# A minibinder against ThiS, side chain by side chain

Our target was the sulfur carrier protein ThiS from Planctomycetaceae: MAELNAQQSPGEIVVTINSQERSLPVEMNLTQLIELLKLEPRYLAIELNGQVISRKLHATTRLTEGDVLEVVTLVGGG

We began with this helical minibinder of 76 residues: SNDLEEKELVFLIRLLVPQMIFLIDTYLPESKKAREEIKKKIKKILSEAEKNPKNAAEFLKKLIKIRREIKKKINQ

Modelled complex:
Amino acid sequence: MAELNAQQSPGEIVVTINSQERSLPVEMNLTQLIELLKLEPRYLAIELNGQVISRKLHATTRLTEGDVLEVVTLVGGG
Amino acid sequence: SNDLEEKELVFLIRLLVPQMIFLIDTYLPESKKAREEIKKKIKKILSEAEKNPKNAAEFLKKLIKIRREIKKKINQ
């Protein structure tokens, strides 16, 4: 029976986005998440763990295991 | 924070409030009176954000919390 090895490359984290769990690569920042979700950064609001994160902070805000996000799209009827 | 960030956040609040009103009017399973009270509250938050842009992040956080509560009630 094969077992997992003792080494692992960078893995994934599990976060909650709009009440749904999602696996993301480790070290992903909010800019990369917005690109993954194909959203327009000028017309969304992001709350991370209860805090509004303004657009200027997206590229320097990394996601970690267990993060809770609310991503609100604000164009095209919601 | 700076003036540009404050204007950005007030802009987002201006976009969010009509979307929340749409959710309330279309989907919220509450009485007419309860729906009107919630709409009045979120419109007041917008008015306060426009008067106090320095506090826009706090107001946006309040709106996001209210929106989450609305969506929970819509989804049961």

The site combined the target's hydrophobic A45, V52, V72 and L74 with acidic E47 and E70 and a polar stretch from S54 to K56. The binder met it with helices 1 and 3. All structures and binding effects here were computed, and would need experiments to confirm them.

Each trial started from the best design so far and was compared with it. Replacements were carried forward only where I say so.

## The hydrophobic center

The first trial was L60A, in helix 3, where leucine had rested against target A45 and V52. Carrying L60A, the binder was predicted to bind far worse. No reliable pose emerged, but alanine was probably too small to cover that patch.

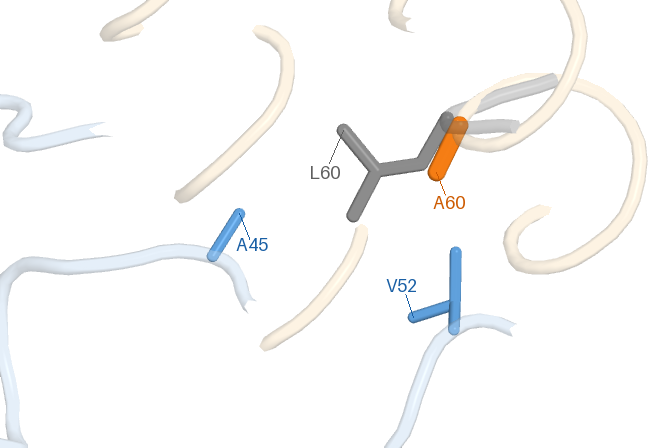
L60A overlaid on the earlier pose near target A45 and V52, with the old side chain gray, the new one orange and target residues blue. These views use one predicted model apiece and draw its polar contacts as dashes; the description keeps to bonds found in a majority of the models.

Next came L16V in helix 1, at a leucine touching target L74. The computed effect on binding was detrimental. Valine touched target V72 instead, and the pose shifted, separating binder L60 from target A45. The shorter side chain may have seated the helix less well.

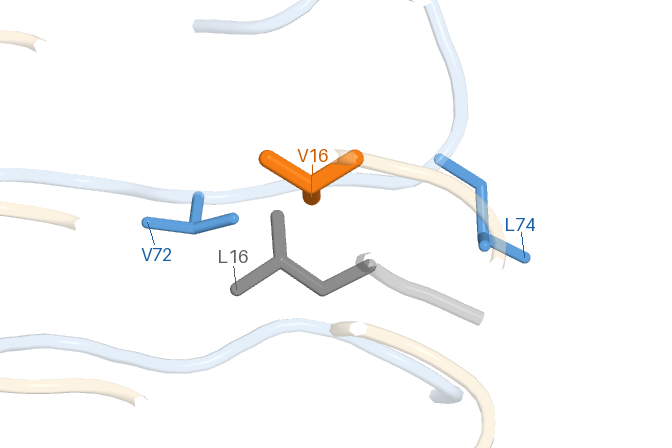
L16V beside target V72 and L74.

L12D put a charge where leucine had contacted target L44, A45 and L74. The complex was expected to form more readily, and D12 was kept. Aspartate still touched target L74 and formed a salt bridge with target R55, which plausibly outweighed the lost hydrophobic packing.

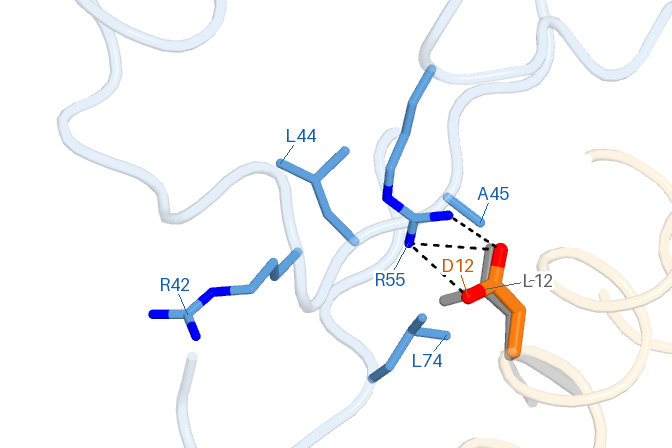
L12D among target R42, L44, A45, R55 and L74.

## The target's tail and polar rim

The next trial paired Q19K with F22G. Binder Q19 was by then hydrogen-bonded to the backbone of target T73, while F22 had no lasting contact. On this prediction, the pair made binding stronger, and both were carried forward. Lysine bonded to target T73's side chain and the backbones of T73 and V75, and lay against L74. Its long reach and amino group seemed to suit this stretch, although neither replacement was tested alone.

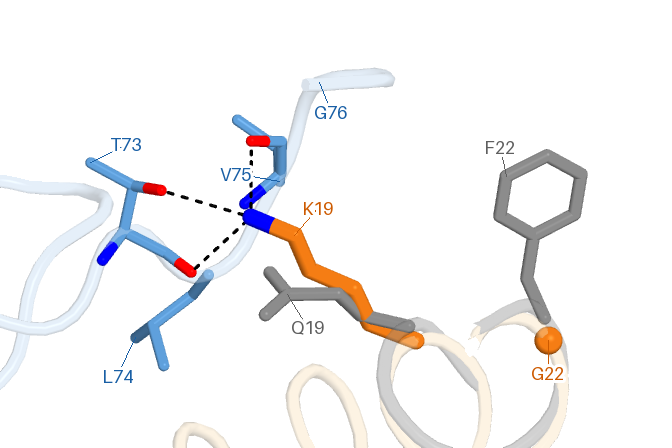
Q19K and F22G, with target T73 through G76.

E5I, L9A and K61R came together. Binder E5 had bonded to target S54 and paired with K56, binder L9 had grazed target V52, and binder K61 had bonded to the backbone of target G50. Modeling suggested that the binder lost a great deal of affinity. It could not be placed reliably. Removing glutamate's polar contacts may have mattered, but we could not apportion the blame.

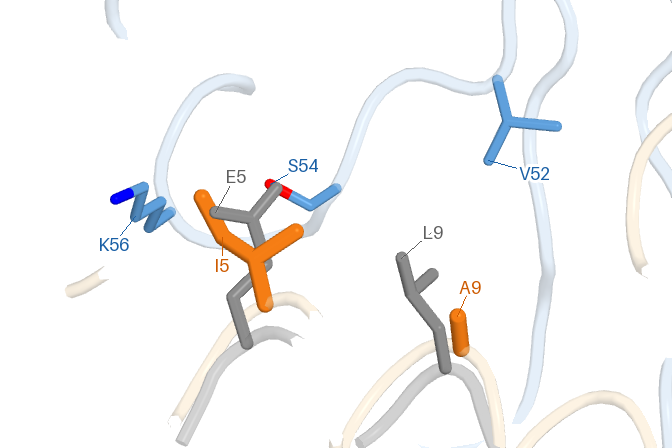
E5I and L9A overlaid on the earlier pose, near target V52, S54 and K56.

## Helix 3 and the periphery

R67T replaced an arginine that formed a salt bridge with target E70 and touched V72. Carrying it, the binder was predicted to bind far worse. Threonine contacted target V72 and L74 in a shifted pose, and binder E5 lost its hold on target S54 and K56. The cost may have come from that wider rearrangement.

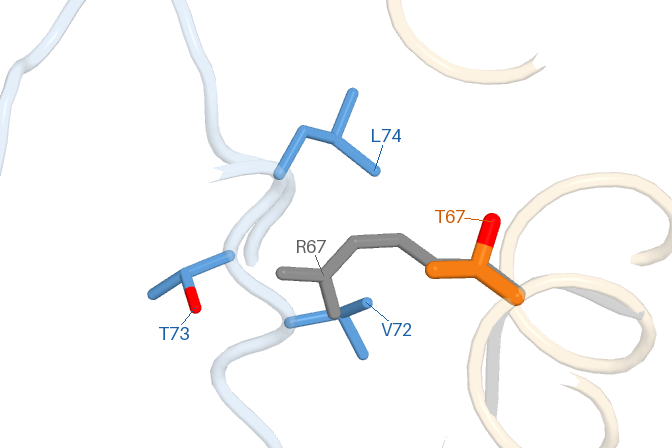
R67T near target V72, T73 and L74, with the old binder overlaid on the new pose.

The same arginine changed in R67H, alongside L4E and K41E at positions without steady target contacts. The modelled effect was favorable, and all three stayed. Histidine lay against target V72, binder K19 gained contact with target V75, and neither glutamate engaged. Notice that both replacements at 67 gave up the bridge to target E70, so it appeared dispensable, at least in this combination. The contacts did not establish which change helped.

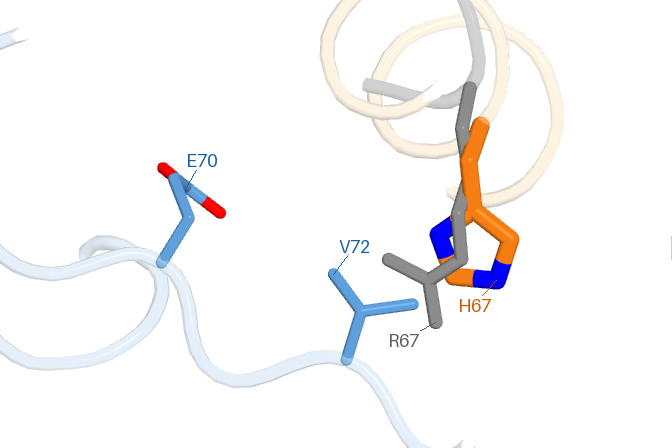
R67H beside target E70 and V72.

K61I removed the lysine bonded to the backbone of target G50. The complex was expected to form much less readily. No dependable pose was found. Isoleucine's side chain cannot donate a hydrogen bond, which offered a likely explanation.

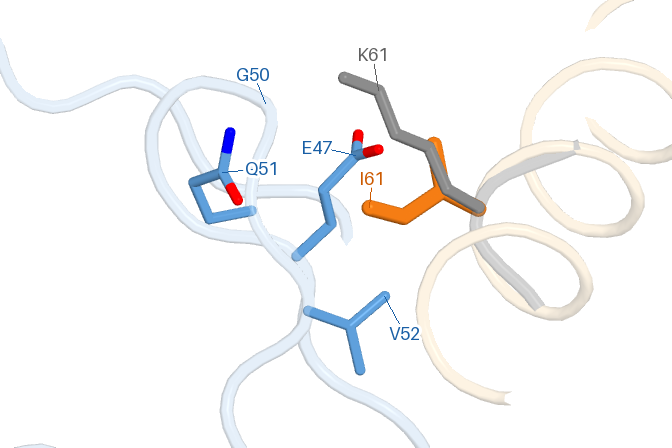
K61I overlaid on the earlier pose, near target E47, G50, Q51 and V52.

T26N changed a helix 1 residue with no regular target partner. On this prediction, binding was essentially no different. Asparagine found no partner either, presumably lying too far away.

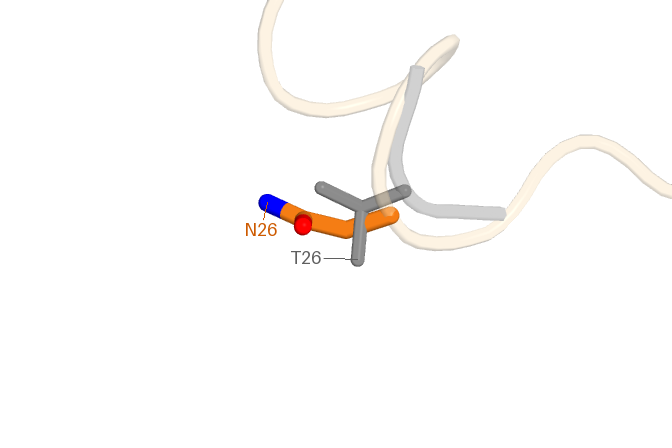
T26N, with no target residue close enough to draw.

## Helix 1 along the target's strands and loops

L9F enlarged the leucine that only brushed target V52. Modeling suggested that the binder gained affinity, and F9 was retained. The ring spread over target V52, I53 and S54, apparently covering surface that leucine could not reach. Nearby, binder E8 took over from E5 in bonding to target S54, and also bonded to the backbone of target R55.

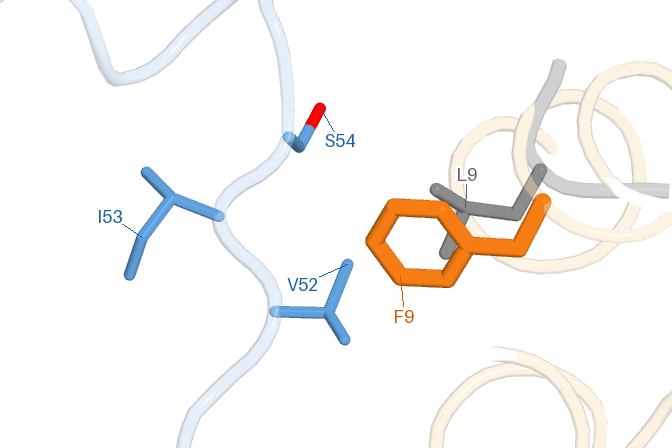
L9F against target V52, I53 and S54.

Then came D12Y with L15F. The aspartate had paired with target R55 and touched L74, and the leucine had touched target L74 and V75. Carrying both rings, the binder was predicted to bind worse. Tyrosine contacted target A45 and L74, and phenylalanine only V75. Binder positions 8 and 12 both lost their salt bridges to target R55, again suggesting that charge served better than bulk at 12, though L15F could have contributed.

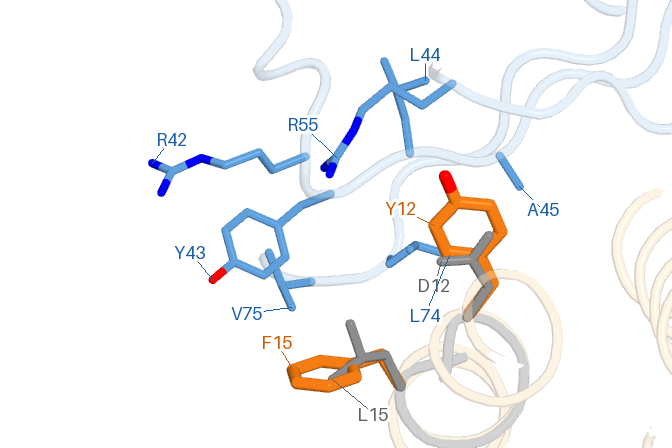
D12Y and L15F, with target residues including A45, R55, L74 and V75.

## Across both contact helices

The following trial combined E5I, K19T and L60H. The glutamate had touched target S54, the lysine had bonded to target T73 and lain along L74 and V75, and the leucine had met target V52. The computed effect was detrimental. Binder I5 and H60 kept those neighbors, and E4 gained a salt bridge to target K56. Threonine bonded to the backbone of target L74 instead of T73. That exchange, or a more polar residue against target V52, might have explained the loss.

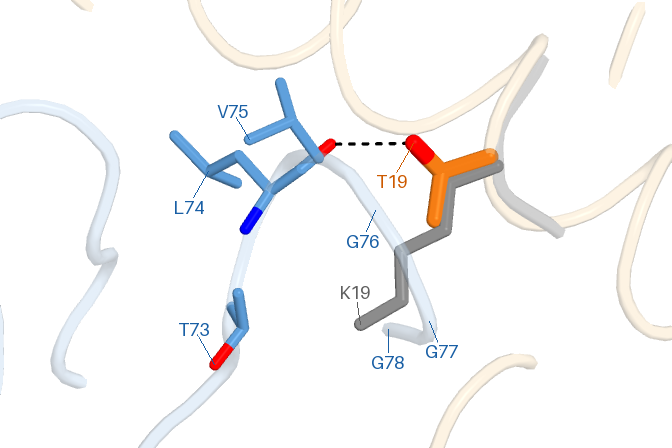
K19T beside target T73 through G78.

F9A, L16N and R68V followed. The phenylalanine had covered target V52 through S54, the leucine had touched target V72 and L74, and the arginine had paired with target E70. The complex was expected to form far less readily. There was no trustworthy pose to inspect, but surrendering hydrophobic packing and a salt bridge together was probably too much.

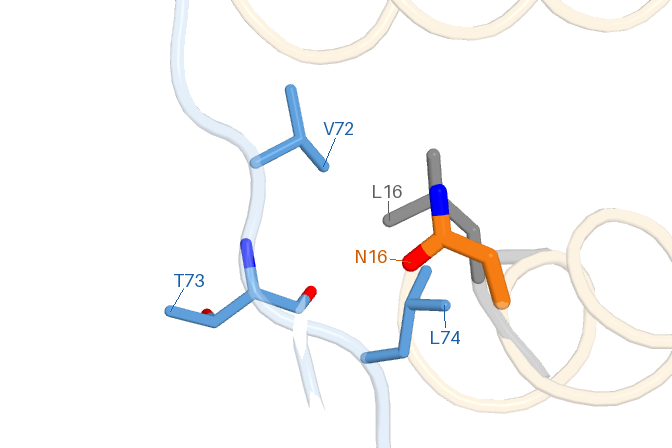
L16N near target V72, T73 and L74.

## The target's loop backbones and beyond

K19R and K71M replaced lysines bonded to target T73 and the backbone of target G78, respectively. On this prediction, the pair left binding about the same. Arginine kept the bonds to target T73 and added one to the backbone of V75, while methionine made no steady contact. Another long, positive donor seemed acceptable at 19.

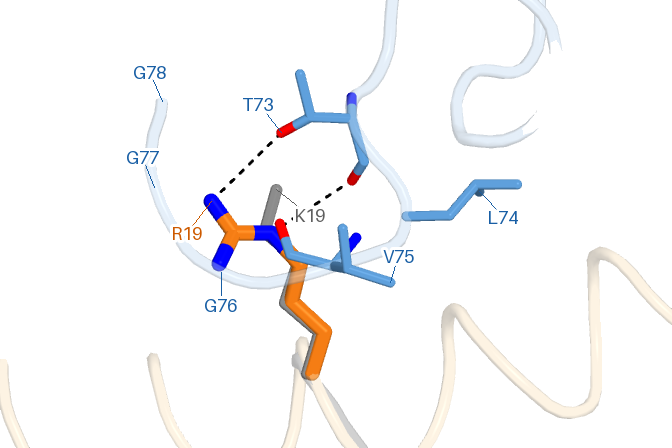
K19R beside target T73 through G78.

K71L changed only the lysine bonded to target G78. Modeling suggested that the binder retained its affinity. Leucine did not engage the target, so that bond to the presumably flexible tail end was probably worth little.

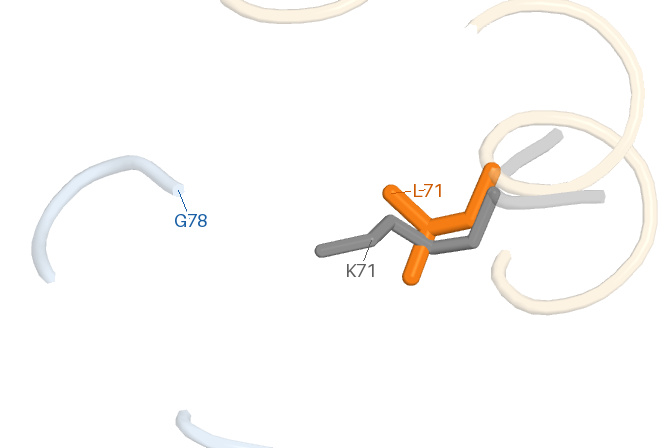
K71L near target G78.

K61Q revisited the lysine at the backbone of target G50. Carrying it, the binder was predicted to bind like the best design so far. Glutamine touched target Q51 and V52 and bonded to the latter's backbone. Set beside K61I, this suggested that hydrogen bonding mattered more here than charge.

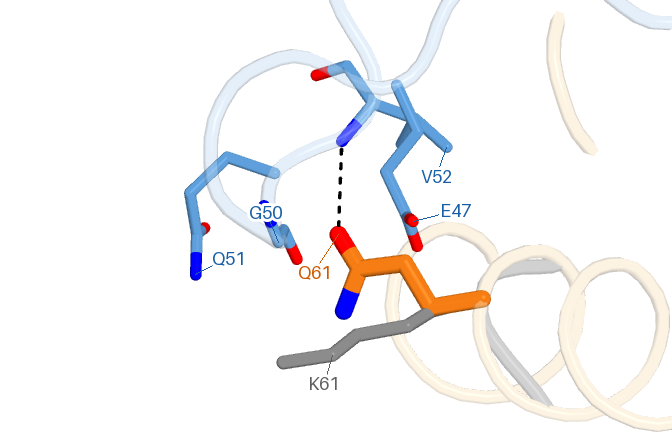
K61Q among target E47, G50, Q51 and V52.

K32E reversed a charge on helix 2, at a residue with no persistent target contact. The computed effect was neutral. Glutamate also stayed clear of the target, which likely explained the indifference.

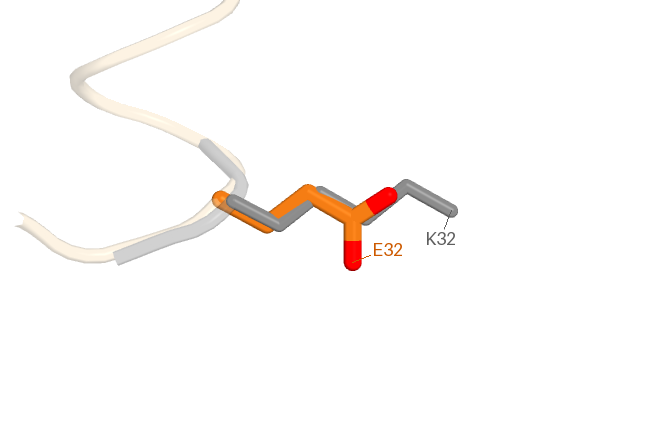
K32E, with no target residue near enough to show.

K19H with K61Q replaced the lysines bonded to target T73 and G50. The complex was expected to form about as readily. Histidine lay against target L74 and V75 and bonded to the backbone of G76, while glutamine again found the backbone of target V52. Binder K71 lost its bond to target G78. The new backbone bonds may have compensated for the old.

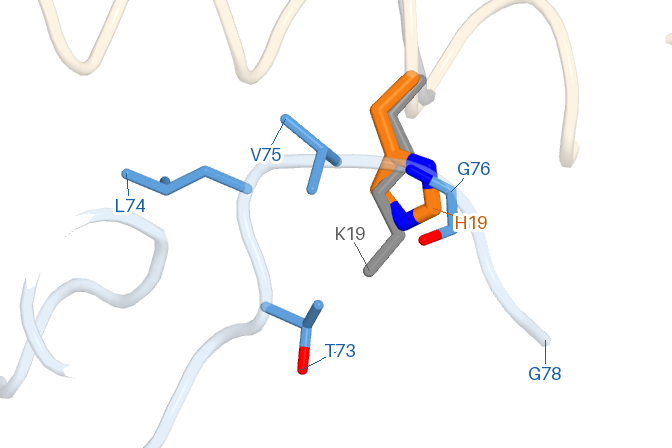
K19H beside target T73, L74, V75, G76 and G78.

## The whole interface

The best design overall carried L4E, L9F, L12D, Q19K, F22G, K41E and R67H. It was predicted to bind far better than the start, with a confidently modelled interface.

Its sequence was: SNDEEEKEFVFDIRLLVPKMIGLIDTYLPESKKAREEIKKEIKKILSEAEKNPKNAAEFLKKLIKIHREIKKKINQ

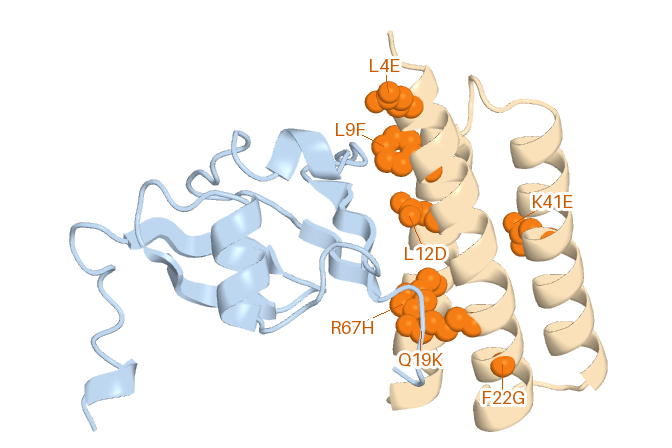
The final complex, with the target pale blue, the binder pale orange and side chains that differ from the start as orange spheres.

So what did this target want? The predictions favored substantial hydrophobic side chains on the binder: phenylalanine at 9 and leucine at 60 over target V52, and leucine at 16 against target V72 and L74. Binder L15, I64 and H67 extended that packing, and R68 paired with target E70, though their separate contributions were not established.

Around this center, the predictions favored aspartate at binder position 12, joining E8 opposite target R55, and hydrogen-bond donors able to reach the target's backbone. Lysine served at 19, with arginine or histidine comparable in the combinations tried, and lysine or glutamine served at 61. Binder positions 26, 32 and 71 tolerated the replacements tested. The predictions argued against shrinking 16 or 60, placing isoleucine at 61 or threonine at 67, and trading the charge at 12 for hydrophobic bulk.